The target, a YdhG-like domain-containing protein from a Bacteroidia bacterium, offers a site that is awkward in a familiar way. Most of it lies on helices, where small greasy patches sit among acidic and basic side chains. A binder has to cover the greasy parts with side chains of the right size, and it also has to give the charged groups around them something suitable to face. Burying a charge without a partner is costly, and so is leaving a greasy patch half covered.

Target sequence: MNEKITDYIKNAPPGHREILEVLRGLILETVEGVVEEYKWRRPVFVKGSEFAYLRDASKHVALGFYKGHLLEDQKGLLEGEGIEMRHIKFHKLEDIDREQLKKWIAAASLG

Starting binder, a nanobody: QVQLQESGGGLEQPGGSLRLSCATSGVSSGILLVGWYRQAPGKQRELVATFIAKKYQHYADFVEGRFTISRDNAKNTVYLQMNGLRPEDTAVYYCHAIALGDTGTPLKSYWGQGTQVTVSS

A model of the two together, with the target as the first chain:
């Protein structure tokens, strides 16, 4: 596990720490051979190419997908103004839909 | 219902060892994170060690290689082996889990009642 990412999570506010830990765990569990990198001041996840990131913002935690425009999003949960990048925000543990996130993480890692 | 029950605390001398146990029950989809926190009198609860994604371990800096987290899935139990105990390790130690409880429930944080560890000075 990447120590800079561990430090990033440790330094987050207590409520955000739990969310970040769960999201990191879901990515590591879902994607075999995933590489963790710390760049652009955030955790970044790589399988062939960068596919996801985590960001600790002042009021929420974000899970982002660099090619998020390719993900199936029937409920309209993904946000983003750019051509490709999309993200989803979490304010509390309850906001995490484990099964939906596993599907998006797996799909993002393939593309 | 998700239940966490700690045991194994006690009084020990500096340099001694203790093994804490956390029995887990009532988890329908398994545990995503499980680990240990501690709280000394007058201080905030702080992370000691955690298991992530069934195979990754993280330790707080103050552990300095003295503690080891492990699990026995057949017994639904998580352990904290504490070696090289110091007076500063005196605290109530809490088992912590983030898990799905009963069907259809969102992820929640669960805490045990705590076990006292006292290291004489």
């Amino acid at each position: 596990m990447n120590e800079k990412i561990t430090d990033y999570i440790k330094n987050a506010p207590p409520g955000h720490r739990e969310i970040l830990e769960v999201l990191r765990g879901l990515i590591l569990e879902t994607v075999e051979g995933v590489v963790e990198e710390y760049k652009w001041r955030r955790p970044v996840f790589v399988k062939g190419s960068e596919f996801a990131y985590l960001r600790d913002a002042s009021k929420h935690v974000a899970l982002g997908f660099y090619k998020g425009h390719l993900l199936e999003d029937q409920k309209g949960l993904l946000e983003g103004e750019g051509i490709e990048m999309r993200h989803i925000k979490f304010h509390k543990l309850e906001d995490i839909d484990r099964e939906q996130l596993k599907k998006w993480i797996a799909a993002a890692s393939l593309g | 219902q998700v239940q966490l029950q700690e045991s194994g605390g006690g009084l020990e001398q500096p340099g001694g060892s203790l093994r804490l146990s956390c029995a887990t029950s009532g988890v329908s989809s398994g545990i995503l994170l499980v680990g240990w926190y501690r709280q000394a009198p007058g201080k905030q609860r702080e992370l000691v060690a955690t298991f992530i994604a069934k195979k990754y371990q993280h330790y707080a800096d103050f552990v300095e290689g003295r503690f080891t987290i492990s699990r026995d899935n057949a017994k639904n139990t998580v352990y904290l082996q504490m070696n090289g105990l110091r007076p500063e390790d005196t605290a109530v130690y809490y088992c912590h889990a983030i898990a799905l409880g009963d069907t259809g429930t969102p992820l929640k944080s669960y805490w045990g009642q705590g076990t006292q560890v006292t290291v004489s000075s």

Numbering is sequential along each chain as shown, not an antibody scheme. On the target, the greasy surface comes mainly from V22, L26, L28 and L93 on helices and from M1 and I96 in loops. G25 leaves a shallow spot on the helix. Around these lie the acids E18, E21, E29 and E94 and the bases R24 and R98. In the starting model the binder reached this surface with all three CDRs, and its framework residue D61 formed a salt bridge with the target's K10.

Structures and binding changes alike were computed, the latter from a model's own judgement of each predicted interface; none were measured. Whether any of these designs really binds is unknown. Below, "the reference" is the best design so far, and each variant was built on it.

## K108R

This change swapped one basic residue for another in CDR3. K108R / the target: no effect predicted. The binder's K108 had only grazed the target's L93, and R108 only grazed L93 and E94. Elsewhere, the binder's H58 lost its packing on T6, and its K54 came close to the like-charged R98. Charge was conserved at a position that made little contact, which probably explains the flat result. The starting design remained the reference.

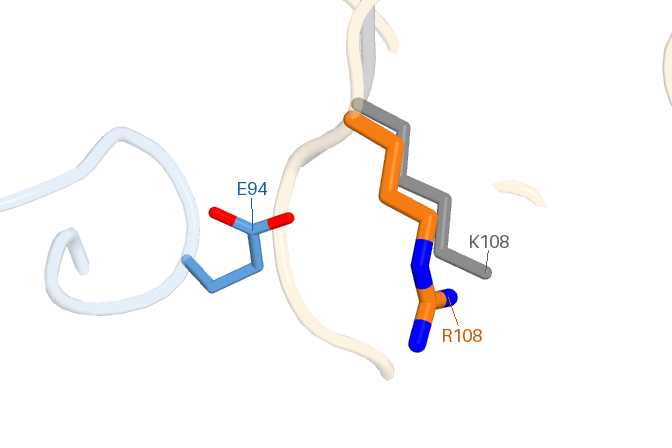
Close-up of K108R with the target's E94; the old side chain is gray, the new one orange and the target's residue blue. Each close-up shows one of several predicted models, with close polar atoms joined by dashes; the text counts only contacts that most of the models share.

## I52L

Position 52 is in CDR2, and the change exchanged two greasy side chains of equal size but different branching. Variant I52L behaved as a binder equivalent to the reference, in the prediction. I52 had lightly touched the target's M1, E21 and G25, whereas L52 packed against R24 and G25. In the same model, the binder's L33 lost its packing on V22. The gain in one place and the loss in another may have offset each other. The reference did not change.

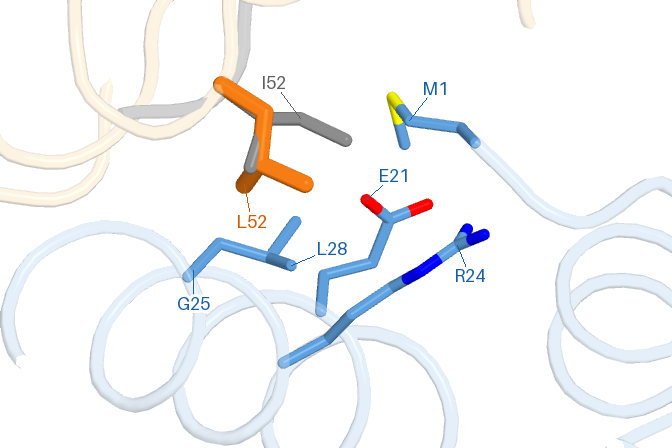
Close-up of I52L with the target's M1, E21, R24, G25 and L28.

## I98K

Here a greasy CDR3 residue became a long, positively charged one. If I98K is tested, it should come out far behind the reference, according to the prediction. I98 had packed against the target's E18, V22 and L93. With K98 the model could no longer place the binder with confidence, so there are no new contacts to read. The likely reason is that a charge fits poorly against V22 and L93, even with the acidic E18 nearby. The starting design was kept.

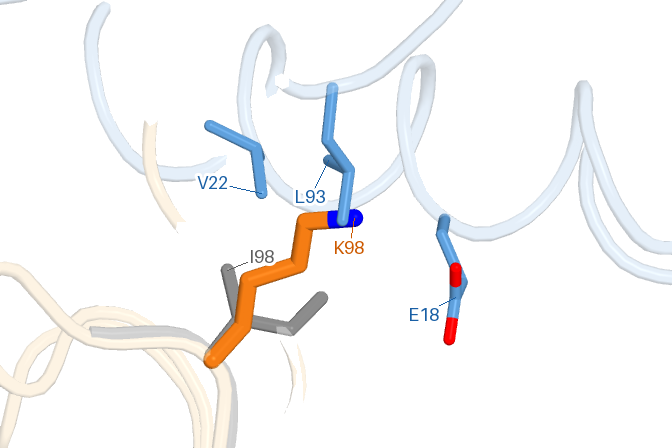
Close-up of I98K, the variant laid onto the earlier design's pose, with the target's E18, V22 and L93.

## I52N

This change returned to CDR2 position 52, this time with a polar amide in place of isoleucine. I52N / the target: strongly unfavorable, as predicted. I52 had made only light contacts with the target's M1, E21 and G25, yet with N52 the model lost its confident placement altogether. Asparagine is polar and cannot replace isoleucine's greasy surface, which is a plausible cause, though such light contacts do not fully explain so large a drop. The reference stayed as it was.

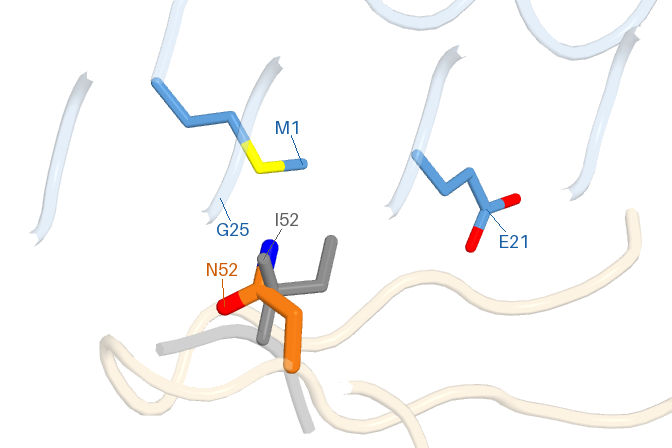
Close-up of I52N with the target's M1, E21 and G25.

## A53T/I98R/P106K

Three changes came together: A53T in CDR2, and I98R and P106K in CDR3. Variant A53T/I98R/P106K behaved as a badly compromised binder in the prediction. Before the changes, A53 had packed on the target's G25, I98 on E18, V22 and L93, and P106 on E94. Afterwards none of the three new side chains had a placement that could be trusted. I98R put a charge where I98K had already been predicted to do badly, so it is a natural suspect, but this variant alone cannot assign the blame. None of the three was carried forward.

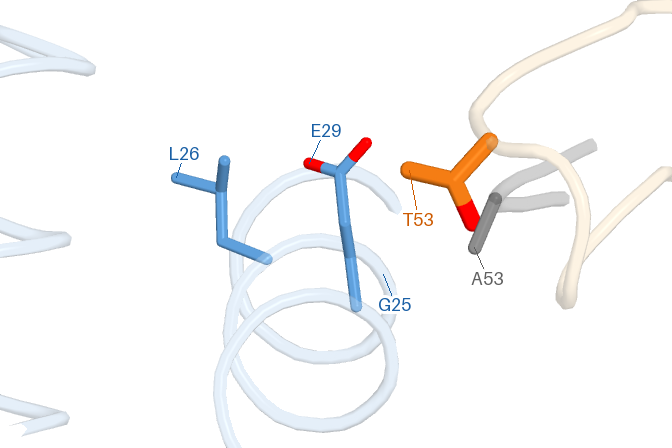
Close-up of A53T with the target's G25, L26 and E29.

## L32F/Q57V/P106K

Again three changes were combined: L32F in CDR1, Q57V in CDR2 and P106K in CDR3. If L32F/Q57V/P106K is tested, it should come out ahead of the reference, going by the prediction. The binder's L32 had packed on R98, while F32 packed on V22, G25 and L26. Q57 had barely met M1, and V57 held no steady contact. At 106, both proline and lysine packed on E94, though lysine also brought a charge opposite to the glutamate's. The larger greasy contact of F32 may have helped, but the three contributions cannot be separated. All three changes were carried forward into a new reference.

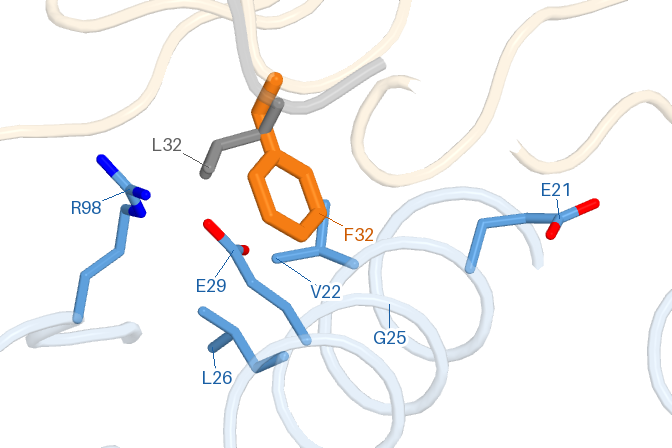
Close-up of L32F with the target's E21, V22, G25, L26, E29 and R98.

## H96L

This change replaced a polar CDR3 side chain with a greasy one. H96L / the target: strongly unfavorable, as predicted. H96 had made a hydrogen bond to the target's E18, and with L96 the modelled complex had no reliable placement. Leucine's side chain cannot form a hydrogen bond, so E18 probably lost a partner that mattered. The reference kept H96.

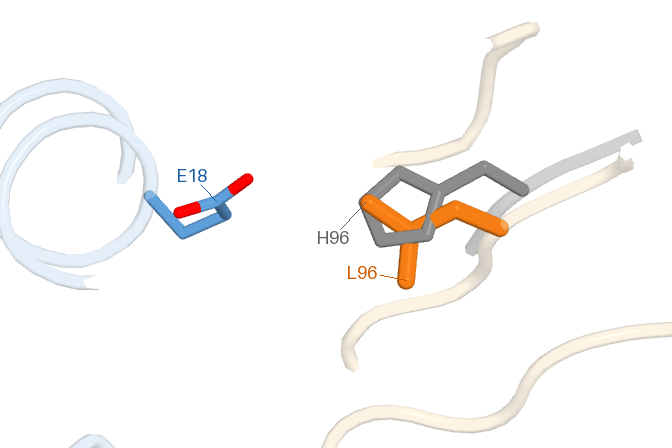
Close-up of H96L with the target's E18.

## A53R

The smallest greasy side chain in CDR2 was replaced by a long, charged one. Variant A53R behaved as a compromised binder in the prediction, plainly though not drastically. A53 had packed on the target's G25. R53 formed a salt bridge with E29 instead, but it also came near R98, which carries the same charge. The binder's H96 gained packing on E18 as well. Repulsion from R98 and the loss of the snug contact at G25 may have outweighed the new salt bridge. A53 stayed in the reference.

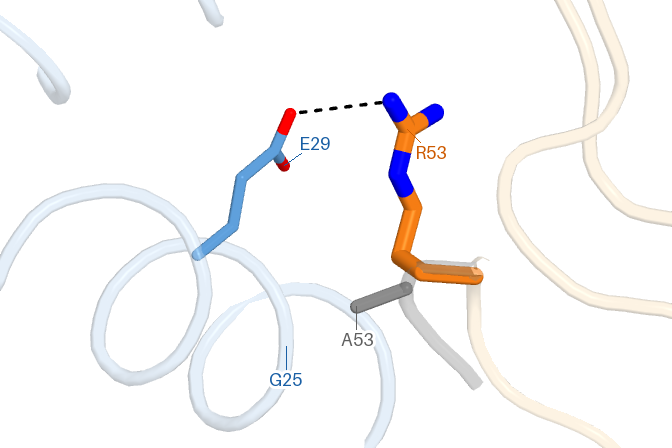
Close-up of A53R with the target's G25 and E29.

## I98R

This time the arginine at CDR3 position 98 was the only change. If I98R is tested, it should come out far behind the reference, the prediction says. I98 had packed on the target's E18, V22 and L93, and R98 of the binder had no confident position there. As with lysine, a long charged side chain probably suits the greasy V22 and L93 badly. The result shows that I98R was enough by itself to spoil the predicted complex in this background. That strengthens the suspicion against it in the earlier triple change, without clearing A53T. Isoleucine was retained.

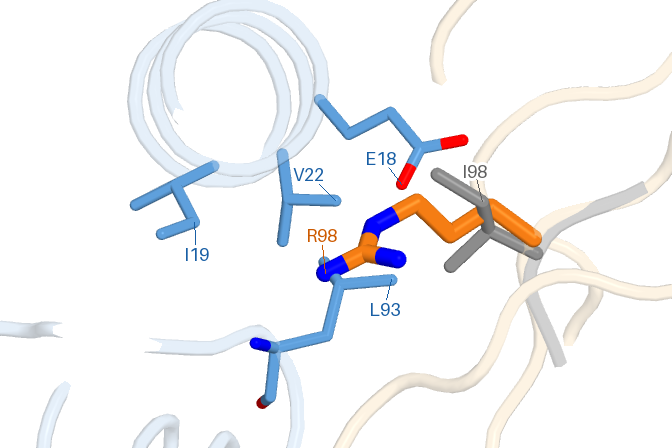
Close-up of I98R, the variant laid onto the earlier design's pose, with the target's E18, I19, V22 and L93.

## F32M

The phenylalanine brought into CDR1 was exchanged for methionine, which is greasy but flexible and not aromatic. F32M / the target: favorable, as predicted. F32 had packed on V22, G25 and L26, while M32 packed on L26 and the target's R98. The binder's L107 also lost its packing on V22. On paper that is no richer a set of contacts, so the contacts do not explain the gain. M32 was carried forward, and the design holding it became the reference.

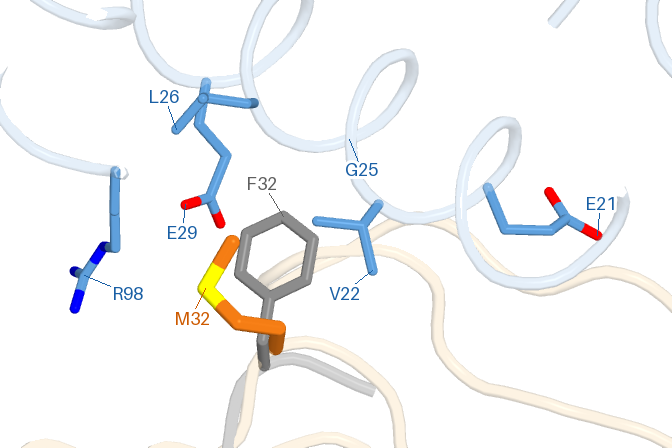
Close-up of F32M with the target's E21, V22, G25, L26, E29 and R98.

## L107Y

In CDR3, a leucine became a larger aromatic residue with a hydroxyl group. Variant L107Y behaved as an improved binder in the prediction. L107 had packed only on the target's I96. Y107 packed on V22, L93, I96 and R98 and also made a hydrogen bond to R98. The neighboring M32 shifted, gaining G25 and giving up R98. Tyrosine's size and its mix of greasy and polar character probably suit a spot where greasy residues border an arginine. Y107 was carried forward into a new reference.

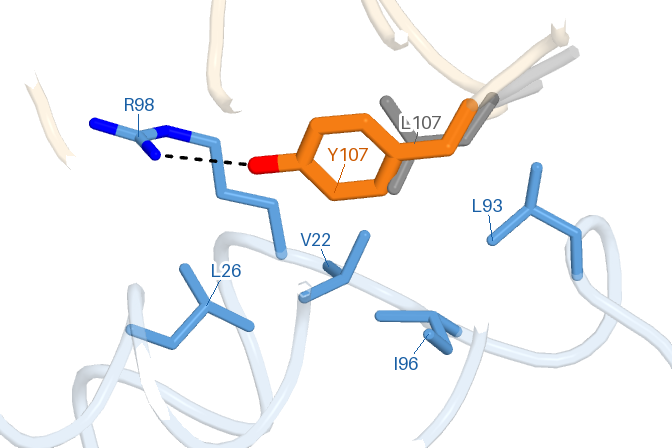
Close-up of L107Y with the target's V22, L26, L93, I96 and R98.

## K54S

A charged CDR2 side chain was cut down to a small polar one. If K54S is tested, it should come out level with the reference, by the prediction. Neither K54 nor S54 held a steady contact with the target. With no contact to lose, it is unsurprising that little changed. The reference kept its lysine.

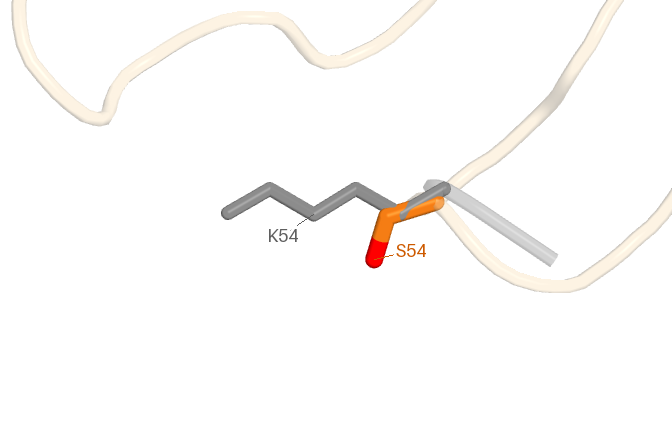
Close-up of K54S, where no target residue is close enough to be drawn.

## H58Y

One ring-bearing CDR2 residue was replaced by another, larger one. H58Y / the target: no effect predicted. Both H58 and Y58 packed on the target's T6, which probably accounts for the level result. The binder's I52 did lose its packing on M1, with no visible penalty. The reference stayed as it was.

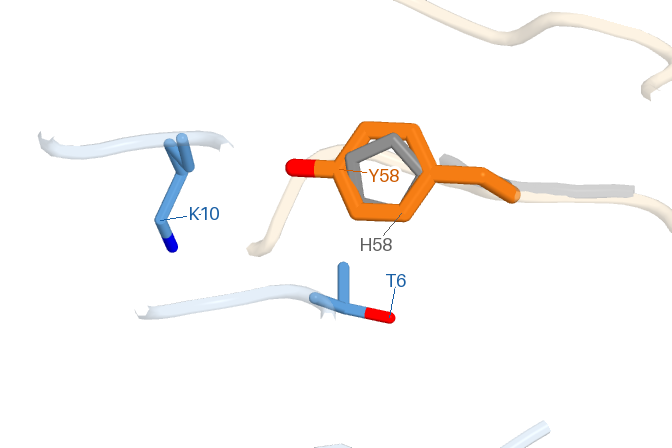
Close-up of H58Y with the target's T6 and K10.

## L33S/Y56D/S109R

Three changes were made at once, one in each CDR: L33S, Y56D and S109R. Variant L33S/Y56D/S109R behaved as a badly compromised binder in the prediction. L33 had packed on the target's E21 and V22, Y56 on M1 and L28, and S109 had made a hydrogen bond to E18. The model placed none of the replacements confidently. Two of the changes traded greasy or aromatic surface for polar or charged groups, which may have contributed, but no single change can be held responsible. All three were dropped.

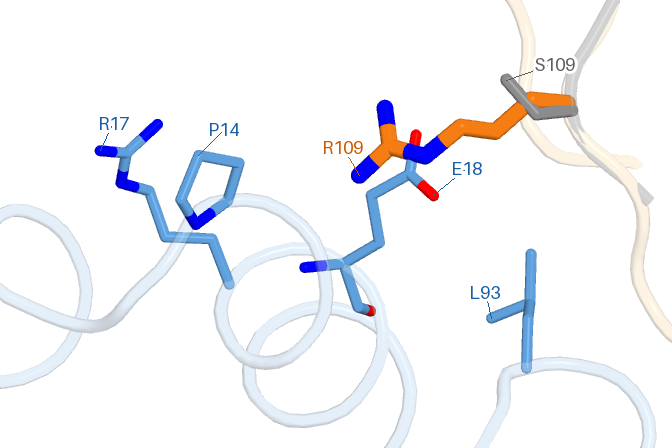
Close-up of S109R, the variant laid onto the earlier design's pose, with the target's P14, R17, E18 and L93.

## I52N on the newer reference

The same asparagine change in CDR2 was made again, now beside M32, V57, K106 and Y107. If I52N is tested, it should come out far behind the reference, as predicted. I52 had packed on the target's M1, while N52 only brushed E21 and G25. The binder's K54 gained packing on L28 and E29, and Y107 gained L26. Against that, A53 lost G25 and S109 lost its hydrogen bond to E18. This time the model did show a pose, and it fits the earlier inference that a polar side chain is a poor substitute for a greasy one here. Isoleucine stayed.

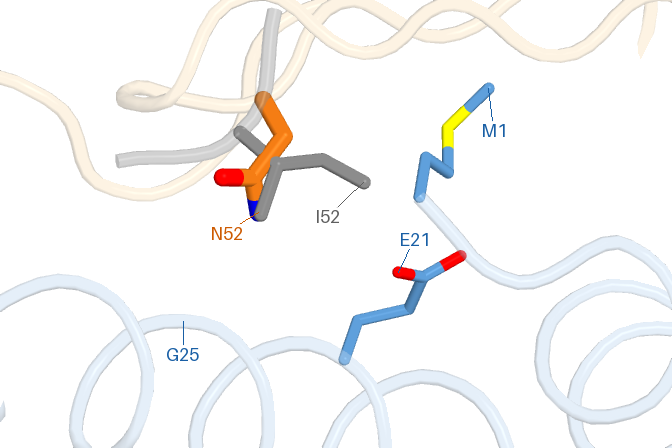
Close-up of I52N on the newer reference, with the target's M1, E21 and G25.

## A53S

This CDR2 change added just a hydroxyl group to alanine. A53S / the target: unfavorable, as predicted. In this reference A53 packed on the target's G25 and E29. S53 made a hydrogen bond to E29 but no longer packed on G25, and the binder's K106 lost its packing on E94. As with A53R, a new polar link to E29 apparently did not make up for what was lost. Alanine was kept.

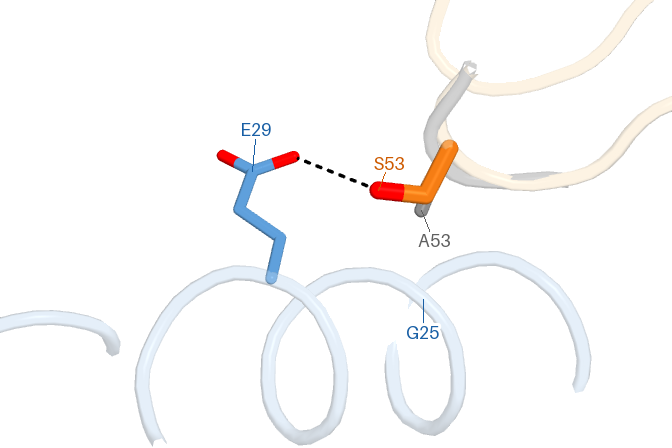
Close-up of A53S with the target's G25 and E29.

## Y107S

The CDR3 tyrosine was reduced to a small polar residue. Variant Y107S behaved as a badly compromised binder in the prediction. Y107 had packed on V22, L93, I96 and R98 and made a hydrogen bond to R98. S107 kept only L93 and made a hydrogen bond to the backbone of I96. M32 moved from G25 and L26 to R98, H58 gained K10, and S109 lost its hydrogen bond to E18. Serine is probably too small to cover the surface that tyrosine had covered. The reference kept Y107.

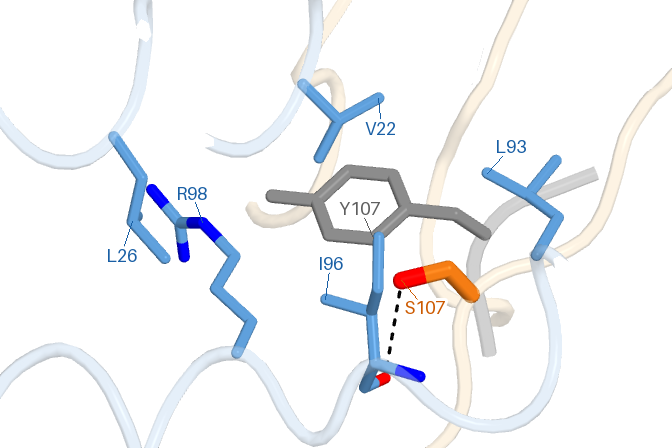
Close-up of Y107S with the target's V22, L26, L93, I96 and R98.

## I52L on the newer reference

The leucine change at CDR2 position 52 was also repeated in the newer background. If I52L is tested, it should come out ahead of the reference, according to the prediction. I52 had packed on the target's M1, and L52 packed on R24 and G25, the same pair it had met in the starting background. There the change was predicted to be neutral, so its value seems to depend on the surrounding changes, and the contacts do not show how. L52 was carried forward into a new reference.

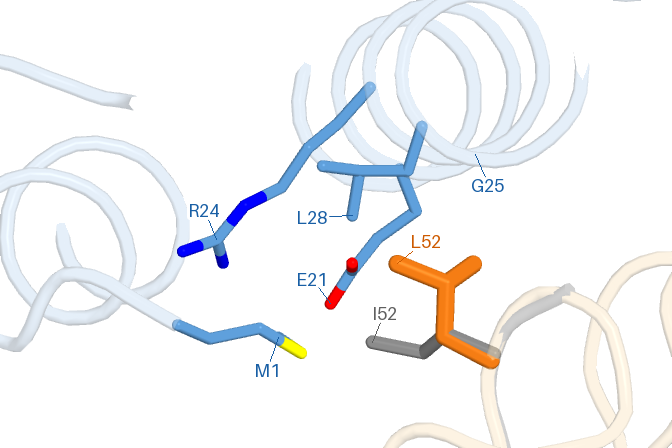
Close-up of I52L on the newer reference, with the target's M1, E21, R24, G25 and L28.

## I98Y

In CDR3, isoleucine was replaced by a bulky aromatic residue without a charge. I98Y / the target: strongly unfavorable, as predicted. I98 had packed on the target's E18, V22 and L93, and Y98 found no dependable placement. Since Y98 carries no charge, charge cannot be the whole story at this position. Lysine, arginine and tyrosine are all larger than isoleucine and all have a polar group, so limited room or a dislike of polarity could each play a part. I98 was retained.

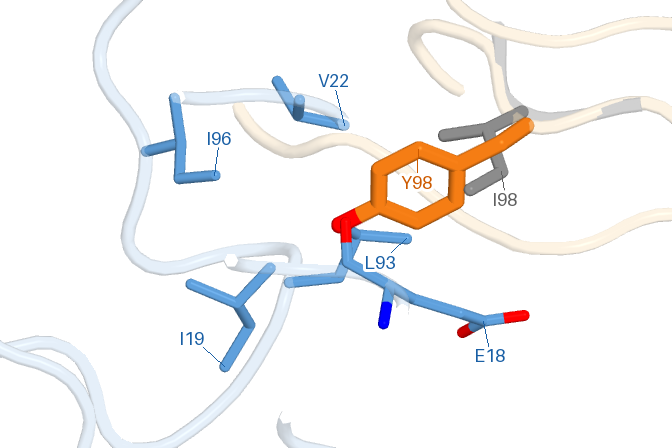
Close-up of I98Y, the variant laid onto the earlier design's pose, with the target's E18, I19, V22, L93 and I96.

## The design after the last variant

The overall best was the reference carrying L52. It differs from the starting binder by L32M, I52L, Q57V, P106K and L107Y, and it was predicted to be a far better binder than the start, with a confidently modelled interface.

Final binder sequence: QVQLQESGGGLEQPGGSLRLSCATSGVSSGIMLVGWYRQAPGKQRELVATFLAKKYVHYADFVEGRFTISRDNAKNTVYLQMNGLRPEDTAVYYCHAIALGDTGTKYKSYWGQGTQVTVSS

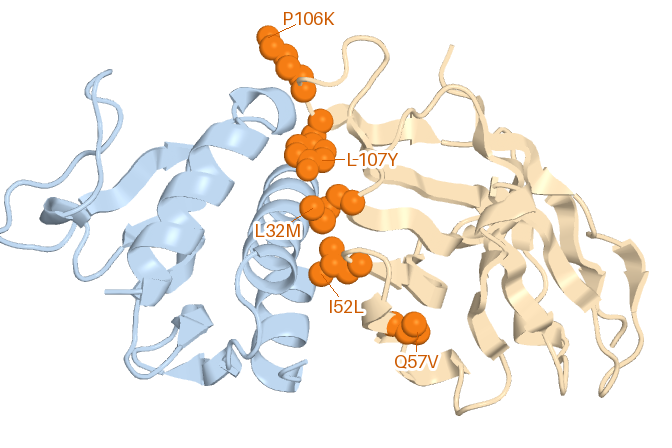
The whole final complex, with the target in pale blue, the binder in pale orange and the side chains that differ from the start as orange spheres.

## What this target wants from a binder

The predictions favor a compact greasy core with a few well-placed polar partners. Binder position 98 is the firmest case: isoleucine packs on E18, V22 and L93, and lysine, arginine and tyrosine were all predicted to do far worse. Position 107 favors a large aromatic residue that can also bond to R98; tyrosine was predicted to beat leucine, and serine fell far behind tyrosine.

Position 52 calls for a greasy side chain. Leucine was level with isoleucine in one background and better in another, while asparagine failed in both. Position 53 favors plain alanine against G25, since both serine and arginine were predicted to weaken binding despite new links to E29. Position 32 favors a greasy residue facing V22, G25 and L26. Methionine was predicted to be better than phenylalanine, for reasons the contacts leave open.

E18 appears to need its polar partners. Losing H96 to leucine was predicted to be very damaging, and S109 bonds to the same glutamate, although its own replacement was tested only in company. The same doubt covers L33 and Y56, which are best left greasy and aromatic until tested singly. K106 beside E94 and V57 arrived with a better design, but their separate shares are unknown.

Positions 54, 58 and 108 tolerated the one change each received, so they offer room for other needs. What the predictions advise against is placing charge or extra bulk at 98, polarity at 52, or anything beyond alanine at 53 merely to gain a bond with E29.